The target is a bacterial cyclophilin-like domain-containing protein, possibly just one domain of it, with this sequence: MEGKNKINIQIGENVLTATLVENSSAEALFAMLEAGPLTIHMNDYAGMEKVGSIGKLLPTNDQHIKAKPCDLILYLGDSLVIYYESNSWNFTRLGRIEGVTQKELKMILGRGDVTAVLTPAEKETN

The starting binder is a nanobody, with this sequence: EVQLVESGGGLVQAGGSLRLSCVASGIDISSDMLAWYRQPPGNERDWVATILEDGTRYADSVKGRFTVSRDNAKNTLYLQMNSLEPEDTATYYCWDRKSRIWGQGTLVTVSS

Predicted structure:
Amino acid sequence: MEGKNKINIQIGENVLTATLVENSSAEALFAMLEAGPLTIHMNDYAGMEKVGSIGKLLPTNDQHIKAKPCDLILYLGDSLVIYYESNSWNFTRLGRIEGVTQKELKMILGRGDVTAVLTPAEKETN
Amino acid sequence: EVQLVESGGGLVQAGGSLRLSCVASGIDISSDMLAWYRQPPGNERDWVATILEDGTRYADSVKGRFTVSRDNAKNTLYLQMNSLEPEDTATYYCWDRKSRIWGQGTLVTVSS
């Protein structure tokens, strides 16, 4: 199977890599990133997530799901969410951060607000 | 029109208890994630507690002392605050994530 789209998420000096799911929401996000880097100012919400405006309304594919640490979520079509705890709600799944544990992700995200810079990353191939 | 109205604040001695209410209109709180925040005098707003579909979450500073709950029939969010400390002095706000609306707040003053 052809590899899924991947993105880089830069937070401070750290760069995280996430694999996007195959849906219209994730495709729209990736298309934005192909046109240029996306900077998102993200607030901490409820001790479970960082959330920030994408600046544009994307297509939604909402389902009642349990988001887990490292999941990337689209909320209300306009907000990117990075989960570092679990939460269940009506969300659109965008993808998942790879290669870090929950503890490592929390350490990279830190307390309070963060600024995330999103860019395309190379796809995995075999 | 979405409105959130907090009440139940007041002056209380350290060690005491208060119960705050947030009455919602224009939304159905059973279909939303709601939270309590507080703003101590001269400081930024801090997260206190959130009620989720399958549980509750609390800031470390209030865990074990505060309990968030809701009554869906009354469309009301509650914050039960026990073992109050002077550091709990703040204006308490409820927040509705979906509408992104704040209430007007209710002042809690805890005297030593």

Residues are numbered sequentially along each chain, with no antibody numbering scheme. All the structures and binding outcomes here come from computation, and none has been measured.

The site lies mostly on the target's strands and mixes aromatic and hydrophobic side chains (Y45, M48, Y75, W89) with polar and acidic ones (E49, H64, D78, S79, E85). In the starting model, the binder's CDR1 brings M33 against the aromatics, CDR2 reaches from A46 and M48 across to H64, and CDR3 pairs R97 and R100 with the target's E49 and D78.

Is this binder improved by G55N? It appears not; predicted binding worsens. G55, in CDR2, makes no lasting contact with the target, and with asparagine there the complex cannot be modelled with confidence. Contacts do not explain this, though the loop may need a backbone shape that glycine adopts more easily.

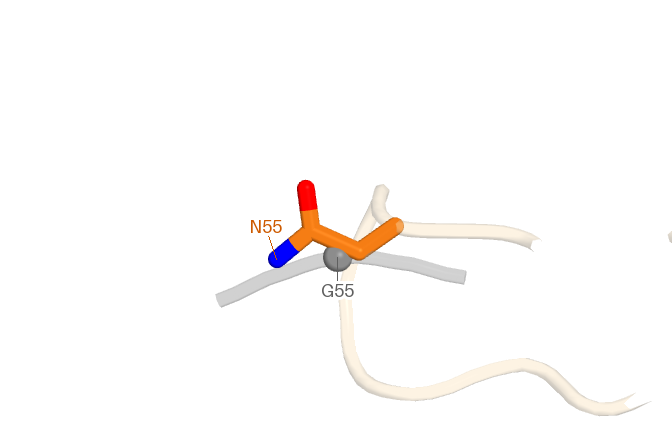
G55N, with no target residue near enough to draw; in the close-ups, the old side chain is gray, the new one orange and target residues blue. These views use one predicted model apiece and draw its polar contacts as dashes; the description keeps to bonds found in a majority of the models.

Does D32S reduce predicted binding to the target? No, it increases it. In CDR1, D32 grazes the target's Y75 and W89, and serine grazes only W89. No new contact accounts for the gain, but perhaps it helps to remove a charge that has no partner beside these rings. This variant becomes the running best.

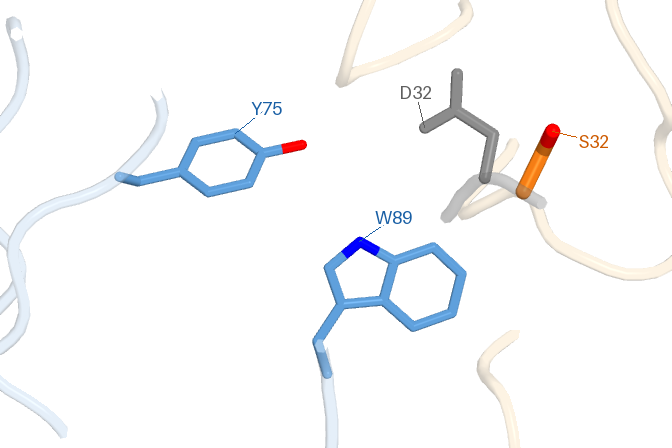
D32S with the target's Y75 and W89.

Relative to the running best, would E53F be expected to raise or lower binding? Lower it, most likely, and by a lot. The binder's E53, in CDR2, hydrogen-bonds to the target's H64 and rests against both H64 and W89. Phenylalanine leaves no reliable model of the complex. A ring might seem a natural neighbor for these residues, but it cannot replace that hydrogen bond and may be too bulky.

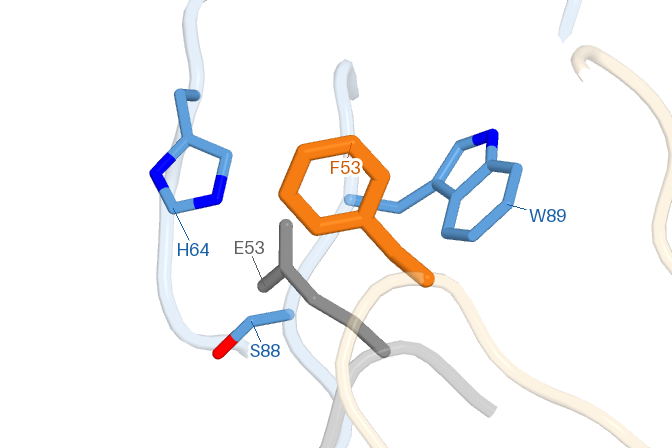
E53F with the target's H64, S88 and W89.

Can you tell me whether S31Y improves or worsens binding? Neither; the prediction looks neutral. Serine and tyrosine alike only brush the target's W89 from this CDR1 position, so the larger side chain finds little to do. S31 stays.

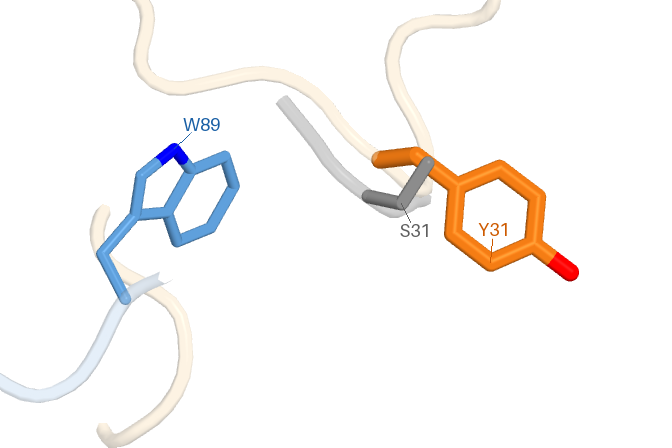
S31Y with the target's W89.

Is the binder improved by M33E? It appears so, with a large predicted gain. M33, in CDR1, lies against the target's W89. Glutamate keeps that contact and adds a hydrogen bond to the target's Y45. The binder's T50 also forms a hydrogen bond to Y45, while giving up its contact with A46. A tyrosine offers a hydroxyl as well as a ring, and the gain plausibly comes from giving that hydroxyl polar partners. The running best now carries D32S+M33E.

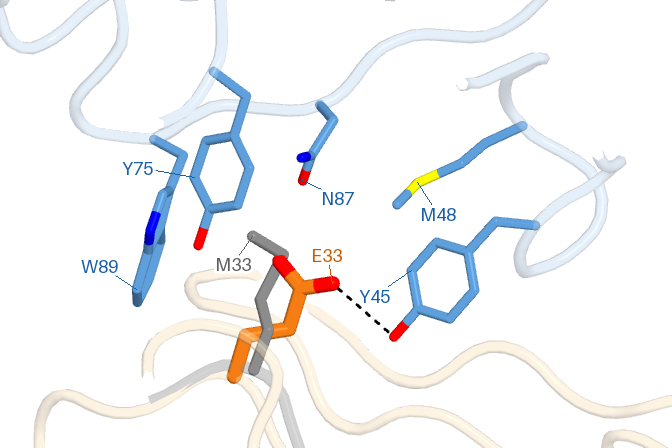
M33E with the target's Y45, M48, Y75, N87 and W89.

With E33 in place, does S31Y reduce binding? No, predicted binding holds. Either residue still makes only glancing contact with the target's W89, and the mutation is not kept.

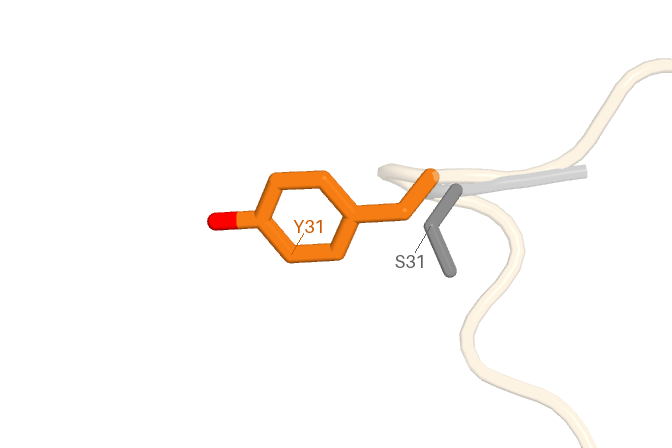
S31Y, with no target residue near enough to draw.

Would S31D be expected to raise or lower binding? Neither; it would likely leave it unchanged. Aspartate skims the target's W89 just as serine does, which suggests that this position is exposed enough to tolerate a charge. The running best keeps its serine.

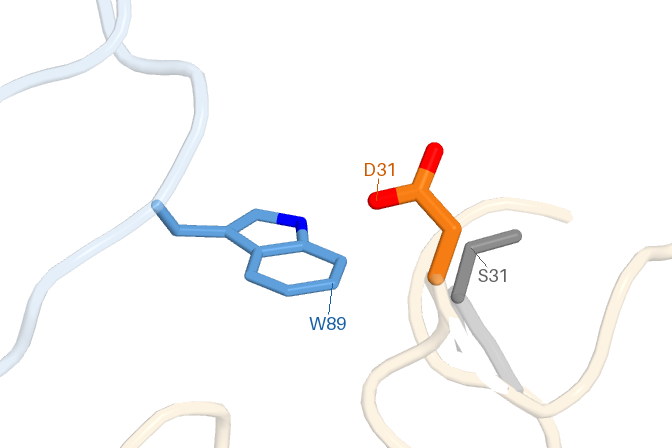
S31D with the target's W89.

Does A35T improve or worsen binding? Neither; it is predicted to be about neutral. The binder's A35, at the end of CDR1, only just reaches the target's Y45. Threonine hydrogen-bonds to that tyrosine and E33 settles against it, but T50 loses its own bond to Y45 and returns to A46. The binder's R57 swaps packing against A46 for a hydrogen bond to its backbone. The new bond to Y45 seems simply to replace an old one, and A35 stays.

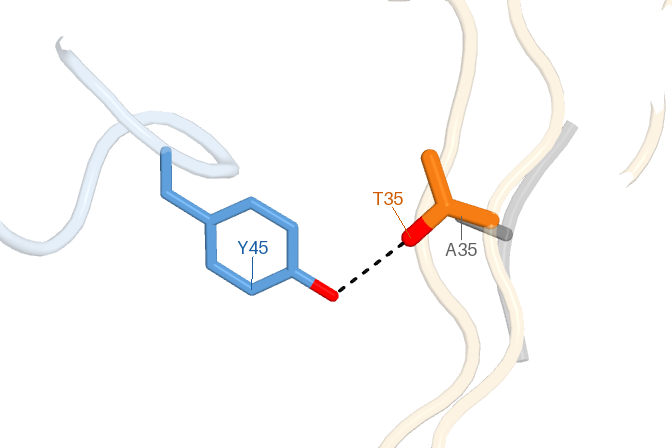
A35T with the target's Y45.

Is the binder improved by K98P? It appears so; predicted binding rises. K98, in CDR3, has only faint contact with the target's Y75 and L76, whereas proline sits against W89. The binder's R100 gains contact with L76, and E33 loses contact with W89. Proline's nonpolar ring suits a tryptophan surface and may also steady the loop. The running best becomes D32S+M33E+K98P.

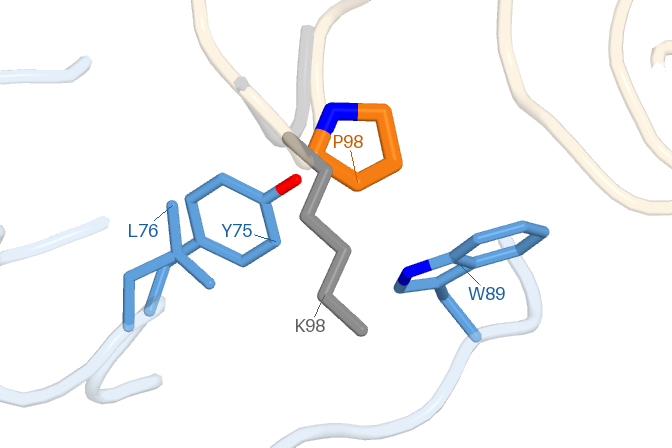
K98P with the target's Y75, L76 and W89.

Does R97N reduce predicted binding? Yes, it reduces it sharply. R97, in CDR3, lies along the target's Y45 and Y75 and forms a salt bridge with E49. Asparagine keeps only the Y75 contact, and the binder's E33 loses its hydrogen bond to Y45 as well. A short, neutral side chain apparently cannot hold this part of the interface together.

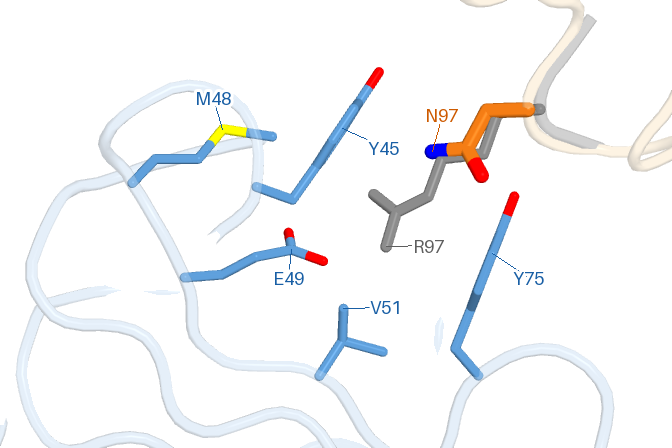
R97N with the target's Y45, M48, E49, V51 and Y75.

Would R97K be expected to raise or lower binding? Neither; it would likely stay much the same. Lysine preserves the contacts with both target tyrosines and the salt bridge to E49. What matters here seems to be a long side chain with a positive tip, which either residue supplies. R97 is retained.

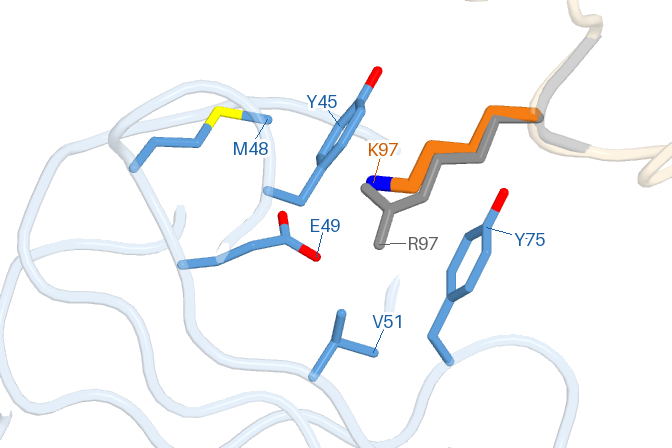
R97K with the target's Y45, M48, E49, V51 and Y75.

Can you tell whether A35I improves or worsens binding? It worsens it greatly, according to the prediction. Isoleucine presses against the target's Y45, which alanine hardly reaches, but the binder's T50 loses both its hydrogen bond and its packing with Y45, and E53 comes away from W89. Threonine at position 35 also cost T50 its bond, but supplied another. Isoleucine probably crowds the spot while offering no polar replacement.

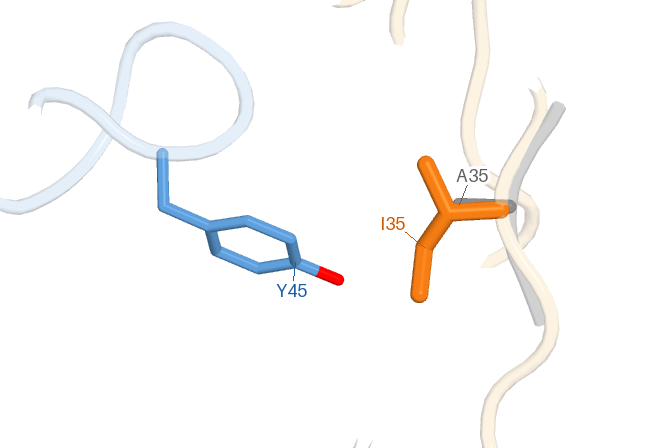
A35I with the target's Y45.

Is the binder improved by R100S? It appears not; modelled binding worsens. From CDR3, R100 forms a salt bridge with the target's D78, hydrogen-bonds to S79 and leans on L76. Serine holds none of these, presumably lacking both reach and charge. Elsewhere, the binder's T50 stops packing against Y45, and E53 against W89.

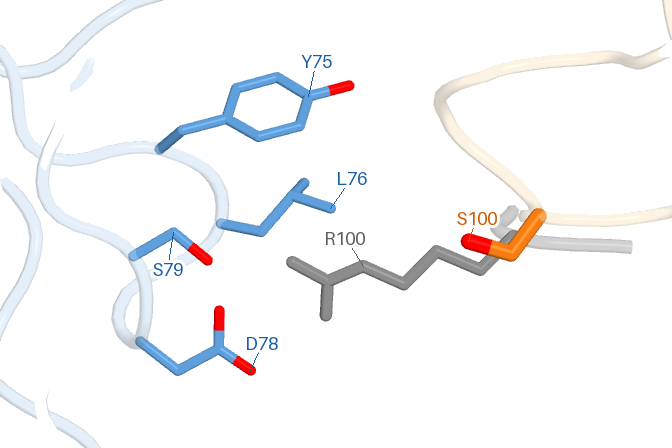
R100S with the target's Y75, L76, D78 and S79.

Does R100E reduce predicted binding? Yes, and the loss is large. Like serine, glutamate gives up all of arginine's contacts with the target. It also puts a negative charge near the target's D78, and repulsion may be why it fares worse than serine. R100 stays.

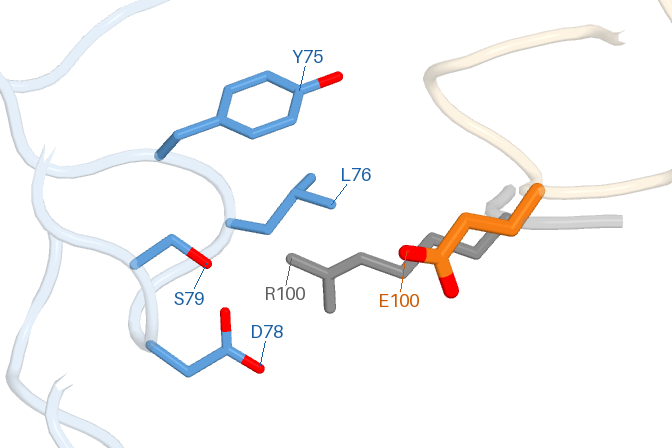
R100E with the target's Y75, L76, D78 and S79.

Now that the running best includes P98, would S31D be expected to raise or lower binding? Neither; it would likely make no difference. Both side chains remain at the fringe of the target's W89, and the mutation is again left out.

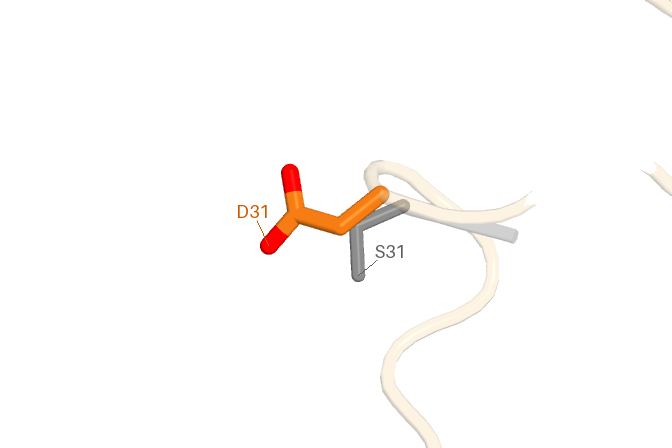
S31D, with no target residue near enough to draw.

Does R57W improve or worsen binding? It worsens it, with a steep predicted drop. R57, in CDR2, lies against the target's A46, M48 and E85. Tryptophan keeps the last two but loses A46, and the binder's E53 loses W89. New hydrogen bonds from the binder's D54 to the side chain and backbone of the target's S88 do not make up for it. The rigid ring may shift the loop, and it removes a positive charge from beside the acidic E85.

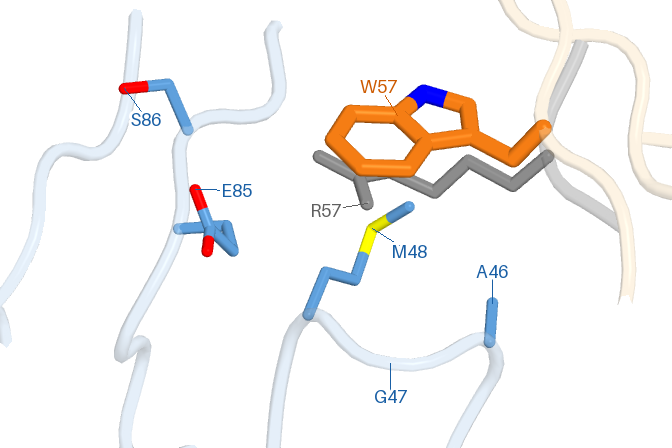
R57W with the target's A46, G47, M48, E85 and S86.

Is the binder improved by S30N? It appears not; nothing much changes in the prediction. Neither serine nor asparagine at this CDR1 position holds a contact with the target, so the result is unsurprising, and S30 stays.

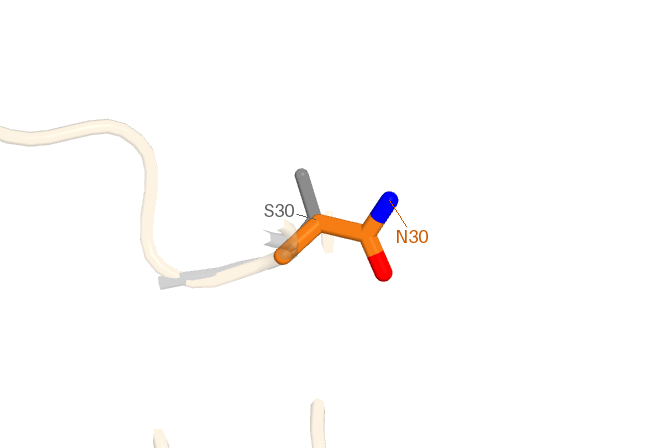
S30N, with no target residue near enough to draw.

Does P98R reduce predicted binding? Yes, it reduces it. Arginine lies against the target's L76 and gives up proline's contact with W89. Both long, positive side chains seen at this CDR3 position do less well than proline, which suggests that the W89 contact, the stiffer backbone or both are worth having.

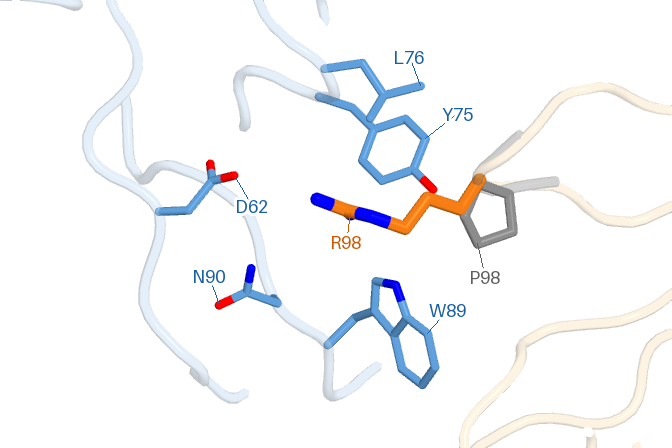
P98R with the target's D62, Y75, L76, W89 and N90.

Would R97V be expected to raise or lower binding? Lower it, most likely, and severely. With valine, no dependable model of the complex emerges, so its contacts cannot be read. It is short and uncharged, and presumably cannot replace arginine's reach past the target's Y45 and Y75 to E49, in keeping with the asparagine and lysine results.

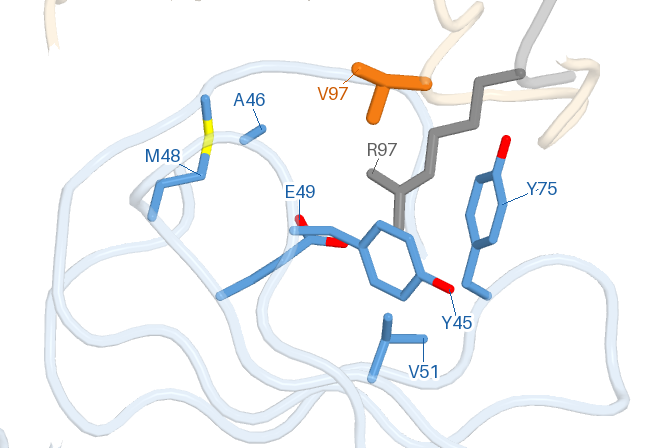
R97V with the target's Y45, A46, M48, E49, V51 and Y75.

The best design overall is D32S+M33E+K98P. It is predicted to bind far better than the starting nanobody, and its interface is modelled with confidence. Its sequence is: EVQLVESGGGLVQAGGSLRLSCVASGIDISSSELAWYRQPPGNERDWVATILEDGTRYADSVKGRFTVSRDNAKNTLYLQMNSLEPEDTATYYCWDRPSRIWGQGTLVTVSS

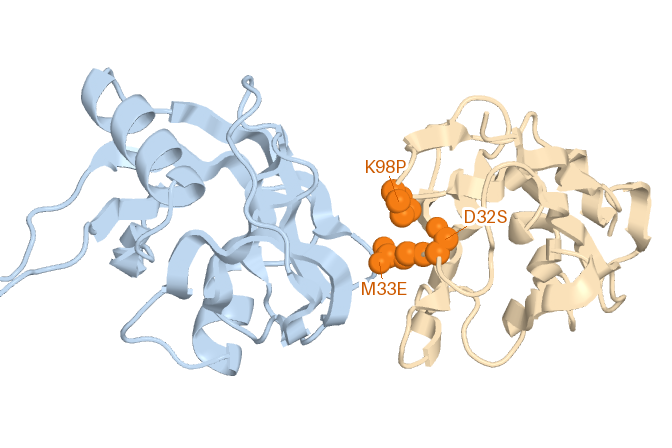
The final complex, with the target in pale blue, the binder in pale orange and the side chains of D32S, M33E and K98P as orange spheres.

So what does this target want from a binder? The predictions favor polar partners for its Y45, supplied by the binder's E33 and T50, with W95 alongside. They favor long, positive side chains facing its acids: arginine or lysine at binder position 97 for E49, and arginine at 100 for D78 and neighboring S79. They also favor glutamate at 53 to meet the target's H64, arginine at 57 across A46, M48 and E85, proline at 98 against W89, and serine over aspartate at 32. The binder's W47 and L52 add packing, and its framework D60 forms a salt bridge with the target's R111, though no variant tests these.

The predictions argue against large aromatics at binder positions 53 and 57, short neutral residues at 97, and serine or especially an acid at 100. Position 35 accepts alanine or threonine but not the bulkier isoleucine, and G55 is best left alone even though it holds no contact. Positions 30 and 31 tolerate the mutations tried, with no predicted gain.